# Mutating a minibinder against a bacterial aldolase

A loop phenylalanine beside an arginine marks this site on 2,4-dihydroxyhept-2-ene-1,7-dioic acid aldolase from Alphaproteobacteria. Most of the remaining site is helical, mixing charged, polar and hydrophobic side chains.

Target sequence: MTLTANVPTTQGGRYLQQLCKHWGHKFETAFDAEQGVVALPIGAIRLAAGADVLAVTIEPNEDADVERFKQVVAEHLDRFAFREAPLQLDWG

Starting 87-residue minibinder: SKKMKEKAEKARKILKKIDKVMLQYIADEEVEKDENYKKLYKEFKDIFEEFEGEEKEEFIEFMLDMLEEKGDDGALSAFSFVIKKLQ

The predicted pose of the binder on its target:
Amino acid sequence: MTLTANVPTTQGGRYLQQLCKHWGHKFETAFDAEQGVVALPIGAIRLAAGADVLAVTIEPNEDADVERFKQVVAEHLDRFAFREAPLQLDWG
Amino acid sequence: SKKMKEKAEKARKILKKIDKVMLQYIADEEVEKDENYKKLYKEFKDIFEEFEGEEKEEFIEFMLDMLEEKGDDGALSAFSFVIKKLQ
């Protein structure tokens, strides 16, 4: 199962790099200026940064708490997006 | 000011330690229960509360500008986490 939130922001590339560097200390990550992947114990995260949007996709593991996963993502993005938090993450 | 710079740098050192604690956990609620976090949070709060009124807002903006200029993403993350709890 995959869920995507399209976050309106002009700073998506920056948040993508900050988040991937943060989790890269402990988890498998790969990223460049426009795309990133992070493998958490609860599932995979993919990020894609455009000029006006940050697309965040989660792929929870079969037994993962999906609502908790959404919350973890929002919490971490809001940390880096201090000046425009809270970010609007409408999952679909 | 000279006082602002000195306090901001002291606060940044505390935030870097908070970041190390935060990296041990995935969820905010786990961080808040950590005893080392609680001690470091108090140290940061003591610095923050030395400022009053508009000075607190100036300190927040100075910290953000400094952390962004230095590219200290770990300290920025910790700063965001602790300031949310002080407000």

That pair is the target's Phe82 and Arg83. All structures and binding outcomes here are computed, not measured. Each variant is built on and compared with the reference, the best design so far.

## D28N + I60W + L64F + F79Y

Q: How does D28N + I60W + L64F + F79Y compare with the start?

A: It is expected to be a weaker binder and is dropped. Binder Asn28 replaces a salt bridge to target Arg79 with a hydrogen bond. Phe64 still meets target Phe82, but binder positions 60, 79, 80 and 83 lose that contact, suggesting that the added bulk disrupts packing around the ring.

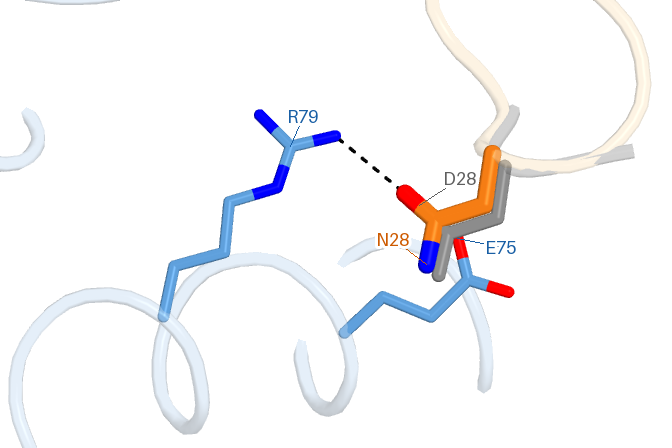
D28N beside target Glu75 and Arg79, with the old side chain gray, the new one orange and target residues blue. In every panel, a dashed line is a polar contact in that particular model; the text follows the consensus of the predictions, so the two can differ.

## A27Y

Q: What does A27Y do in the binder's loop?

A: It gives what is expected to be a stronger binder, which becomes the reference. Alanine only grazes the target, whereas tyrosine rests against target Arg68 and Val72, probably covering surface that a methyl group cannot reach.

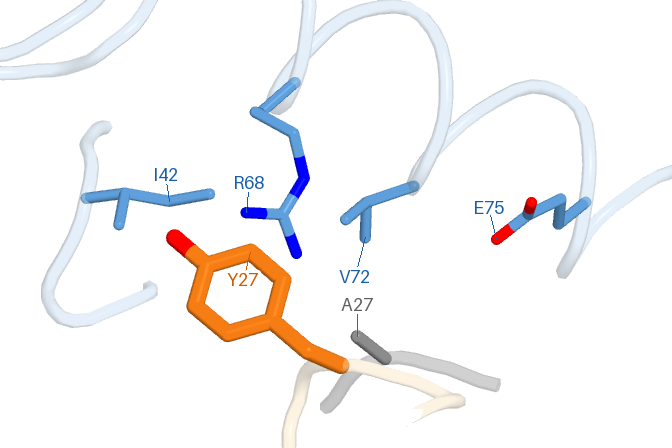
A27Y with target Ile42, Arg68, Val72 and Glu75.

## I26L + E68L + L76V + I83Y

Q: How does I26L + E68L + L76V + I83Y fare?

A: A much weaker binder is expected, so the reference stays. Binder Leu68 cannot keep glutamate's salt bridge to target Arg83, a plausible cost. Leu26 trades target Phe27 and Pro41 for Ile42, position 76 remains peripheral, and Tyr83 keeps contact with target Phe82.

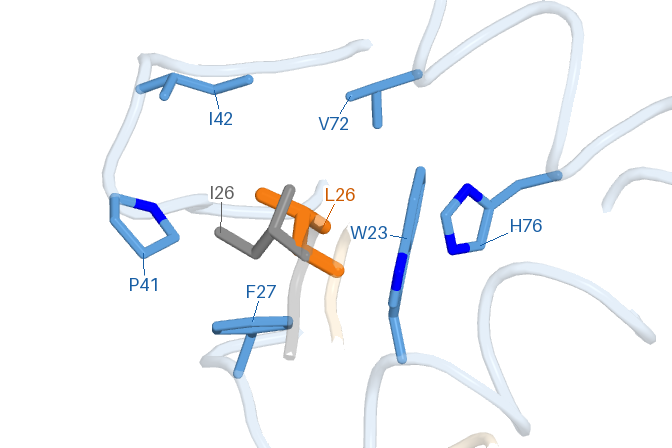
I26L among target Trp23, Phe27, Pro41, Ile42, Val72 and His76.

## F79W

Q: What happens when F79W enlarges a ring in binder helix 5?

A: The variant is expected to be a far weaker binder and is discarded. Tryptophan loses phenylalanine's packing against target Phe82, and binder Ile60 and Ser80 lose theirs too. The larger ring apparently does not fit this cluster.

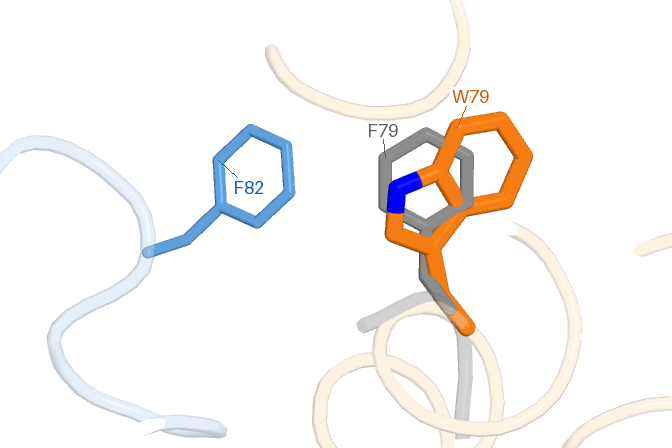
F79W next to target Phe82.

## E68I + F81V

Q: What follows from E68I + F81V?

A: Predicted binding is much weaker, and neither mutation is kept. Binder Val81 gains packing against target Arg79, but Ile68 gives up the salt bridge to target Arg83. A hydrophobic side chain again seems a poor partner for that positive charge.

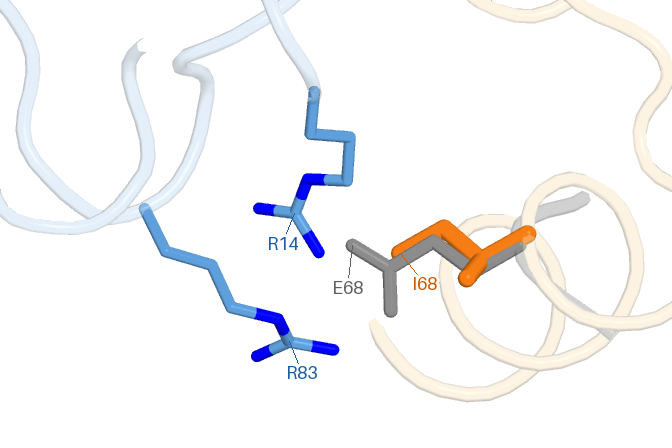
E68I with target Arg14 and Arg83.

## D19H + E61N + L64V + S77K

Q: Where does D19H + E61N + L64V + S77K leave the design?

A: It is expected to be a much weaker binder, so the reference holds. Binder Lys77 gains a hydrogen bond to the backbone of target Gln18, and position 19 stays marginal. Target Arg83, however, loses its salt bridge from binder position 61 and its packing from position 64, which may outweigh the gain.

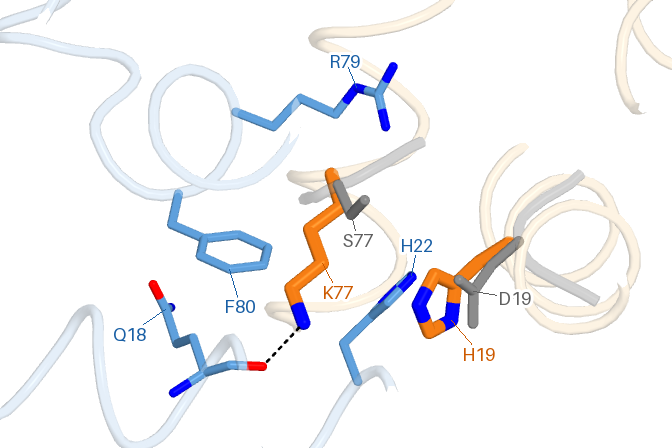
S77K and D19H with target Gln18, His22, Arg79 and Phe80.

## D73S

Q: What is the effect of D73S alone?

A: A weaker binder is expected, and Asp73 stays. Serine still touches target Gln18 but loses the hydrogen bond, probably because it lacks the reach of aspartate's carboxylate.

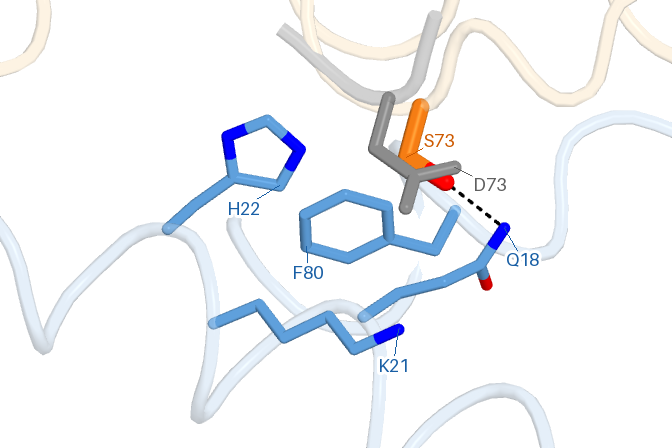
D73S near target Gln18, Lys21, His22 and Phe80.

## E29I + E61S + L64I + E68Q

Q: How does E29I + E61S + L64I + E68Q compare with the reference?

A: This variant is expected to be a far weaker binder and is set aside. Binder Ile64 preserves leucine's contacts, but the salt bridges from Glu29 to target Arg68, and from Glu61 and Glu68 to target Arg83, disappear. Lost charge pairing is the likely cause.

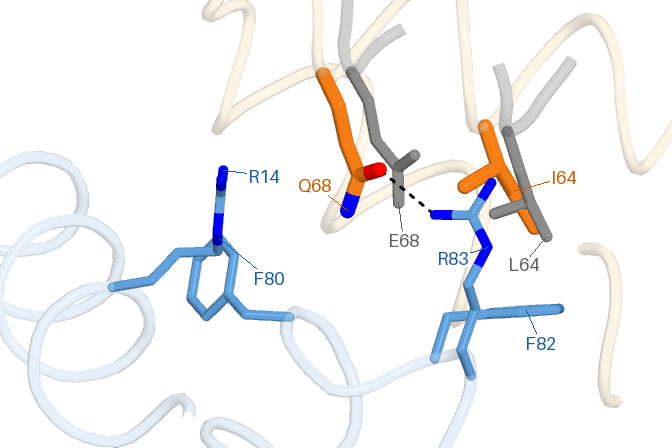
L64I and E68Q with target Arg14, Phe80, Phe82 and Arg83.

## D28T + I83M

Q: What comes of D28T + I83M?

A: The result is expected to be a stronger binder, and both mutations carry forward. Binder Asp28 pairs with target Arg79 but sits near the negative Glu75. Neutral threonine hydrogen-bonds to both, plausibly relieving repulsion. Binder Met83 keeps the packing against target Phe82, and neither mutation's share is isolated.

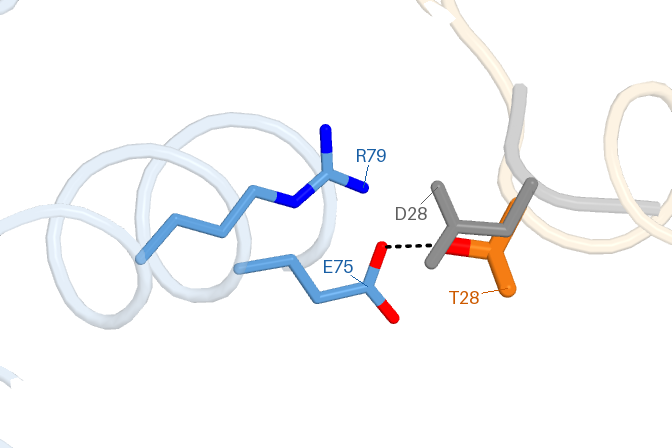
D28T beside target Glu75 and Arg79.

## L23G + Y27W + D65E + S80A

Q: How does the design respond to L23G + Y27W + D65E + S80A?

A: Modelled binding is much weaker, leaving the reference unchanged. Binder Trp27 additionally reaches target Ile42, but Gly23 loses packing on target His22 and a backbone hydrogen bond to Lys26. Binder Glu65 drops the salt bridge to target Arg83, and Ala80 lacks the hydroxyl that bonds to target Arg79's backbone. Any of these losses could contribute.

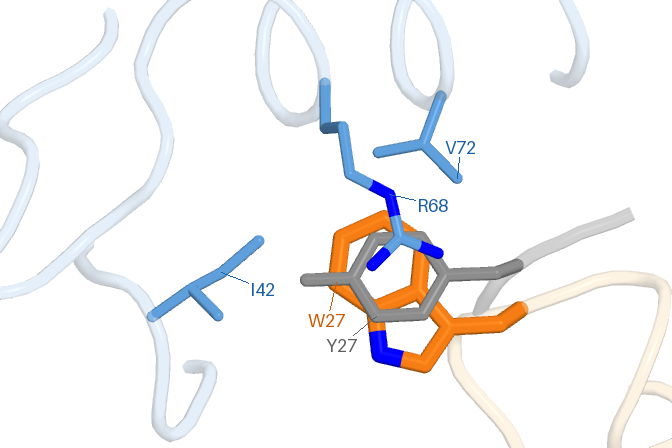
Y27W with target Ile42, Arg68 and Val72.

## F81L

Q: What does F81L do in binder helix 5?

A: The variant is expected to bind about equally well, and the reference stays. Leucine only brushes target Arg79 where phenylalanine lies against it, so that packing appears dispensable.

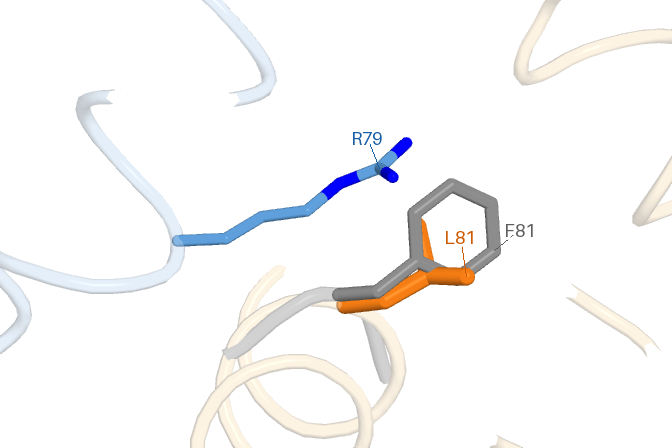
F81L near target Arg79.

## M83G + Q87N

Q: How does M83G + Q87N, near the binder's C-terminus, turn out?

A: A far weaker binder is expected, and the pair is rejected. Gly83 has no side chain to offer target Phe82, and binder Ile60 and Phe79 also lose that ring. Gln87 hardly touches the target beforehand, making glycine the likelier cause.

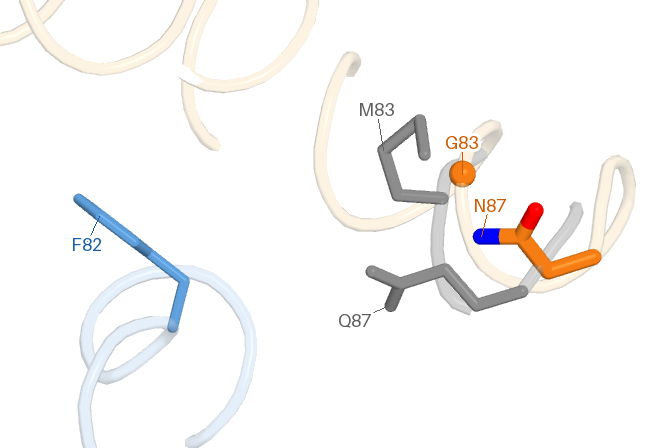
M83G and Q87N with target Phe82.

## D19T + Y27Q + I60K + M83Y

Q: What is the outcome of D19T + Y27Q + I60K + M83Y?

A: It is expected to be a much weaker binder and is not adopted. In the reference, these positions contact target His22, Arg68, Val72 and Phe82. The variant cannot be placed reliably on the target, so there are no new contacts to explain the result.

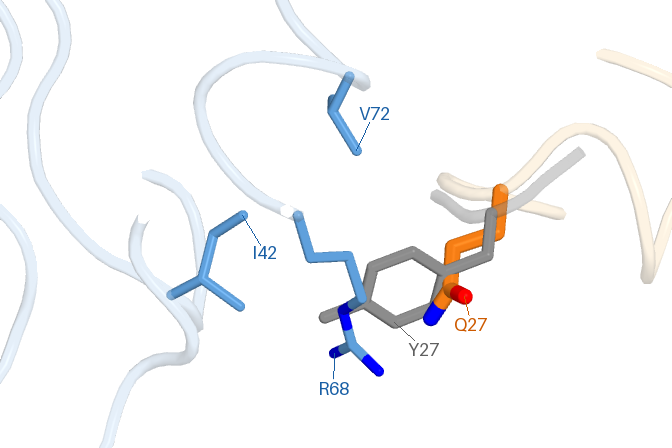
Y27Q with target Ile42, Arg68 and Val72.

## M22S + I26L + D65N + F81L

Q: How does M22S + I26L + D65N + F81L fare?

A: Expected to be a stronger binder, it becomes the reference. Binder Leu26 exchanges target Phe27 and Pro41 for Trp23, Leu40 and Ile42, while keeping Val72. Binder Asn65 holds target Arg83 by a hydrogen bond instead of a salt bridge, and Ser22 and Leu81 largely release target Arg79. Leucine may suit the hydrophobic patch better, but I26L is never tested alone and also appears in an earlier, unfavorable combination.

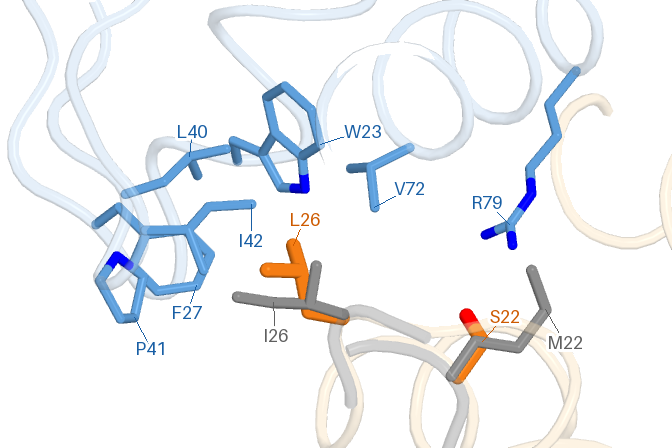
I26L and M22S among target Trp23, Phe27, Leu40, Pro41, Ile42, Val72 and Arg79.

## T28N

Q: What happens with T28N in binder helix 2?

A: The expectation is a weaker binder, so Thr28 remains. Asparagine still hydrogen-bonds to target Arg79, while its bond to Glu75 now involves backbone. These similar contacts do not clearly explain the decline.

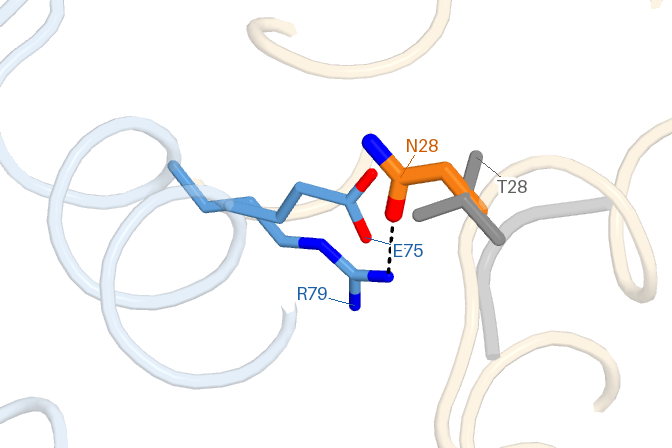
T28N beside target Glu75 and Arg79.

## Y37F + D73L

Q: What does Y37F + D73L produce?

A: It is expected to be a much weaker binder, and neither mutation is retained. Binder Leu73 touches target Gln18 without hydrogen-bonding, echoing D73S. Position 37 has no lasting target contact either way, though an effect on the binder's fold is possible.

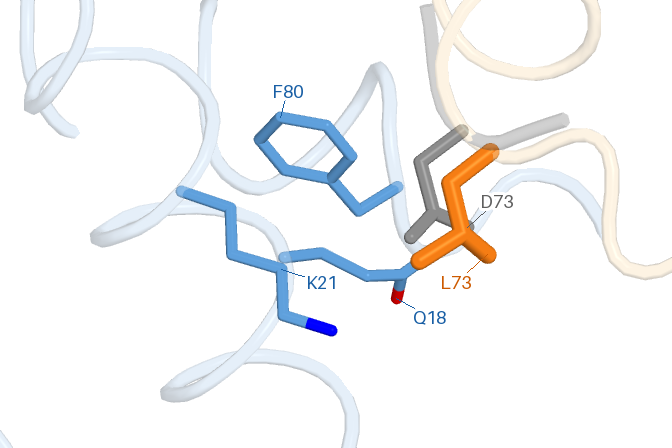
D73L near target Gln18, Lys21 and Phe80.

## The resulting design

The best design overall carries M22S + I26L + A27Y + D28T + D65N + F81L + I83M. It is expected to be a far stronger binder than the start, and its interface is modelled with confidence.

Final sequence: SKKMKEKAEKARKILKKIDKVSLQYLYTEEVEKDENYKKLYKEFKDIFEEFEGEEKEEFIEFMLNMLEEKGDDGALSAFSLVMKKLQ

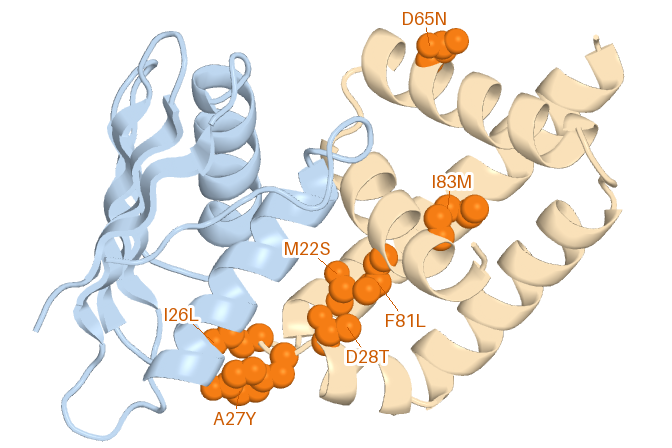
The final complex, with the target pale blue, the binder pale orange and side chains that differ from the start as orange spheres.

## What this target wants from a binder

The predictions favor a snug hydrophobic cluster around target Phe82, formed by binder Ile60, Leu64, Phe79 and Met83. Around target Val72, they favor an aromatic residue such as binder Tyr27, alongside an aliphatic one such as Leu26. Binder Leu23 adds packing against target His22 and His25.

The preferred polar partners are binder Glu61 and Glu68 for target Arg83, and binder Glu29 for target Arg68, although the evidence comes from combined mutations. Position 65 tolerates neutral asparagine. Hydrogen bonds complete the interface: binder Thr28 to target Glu75 and Arg79, Asp73 to target Gln18, and Ser80 to the backbone of target Arg79.

The predictions argue against larger rings at binder position 79, glycine at 23 or 83, neutralizing the glutamates that face target Arg83, and losing the hydrogen bond from position 73.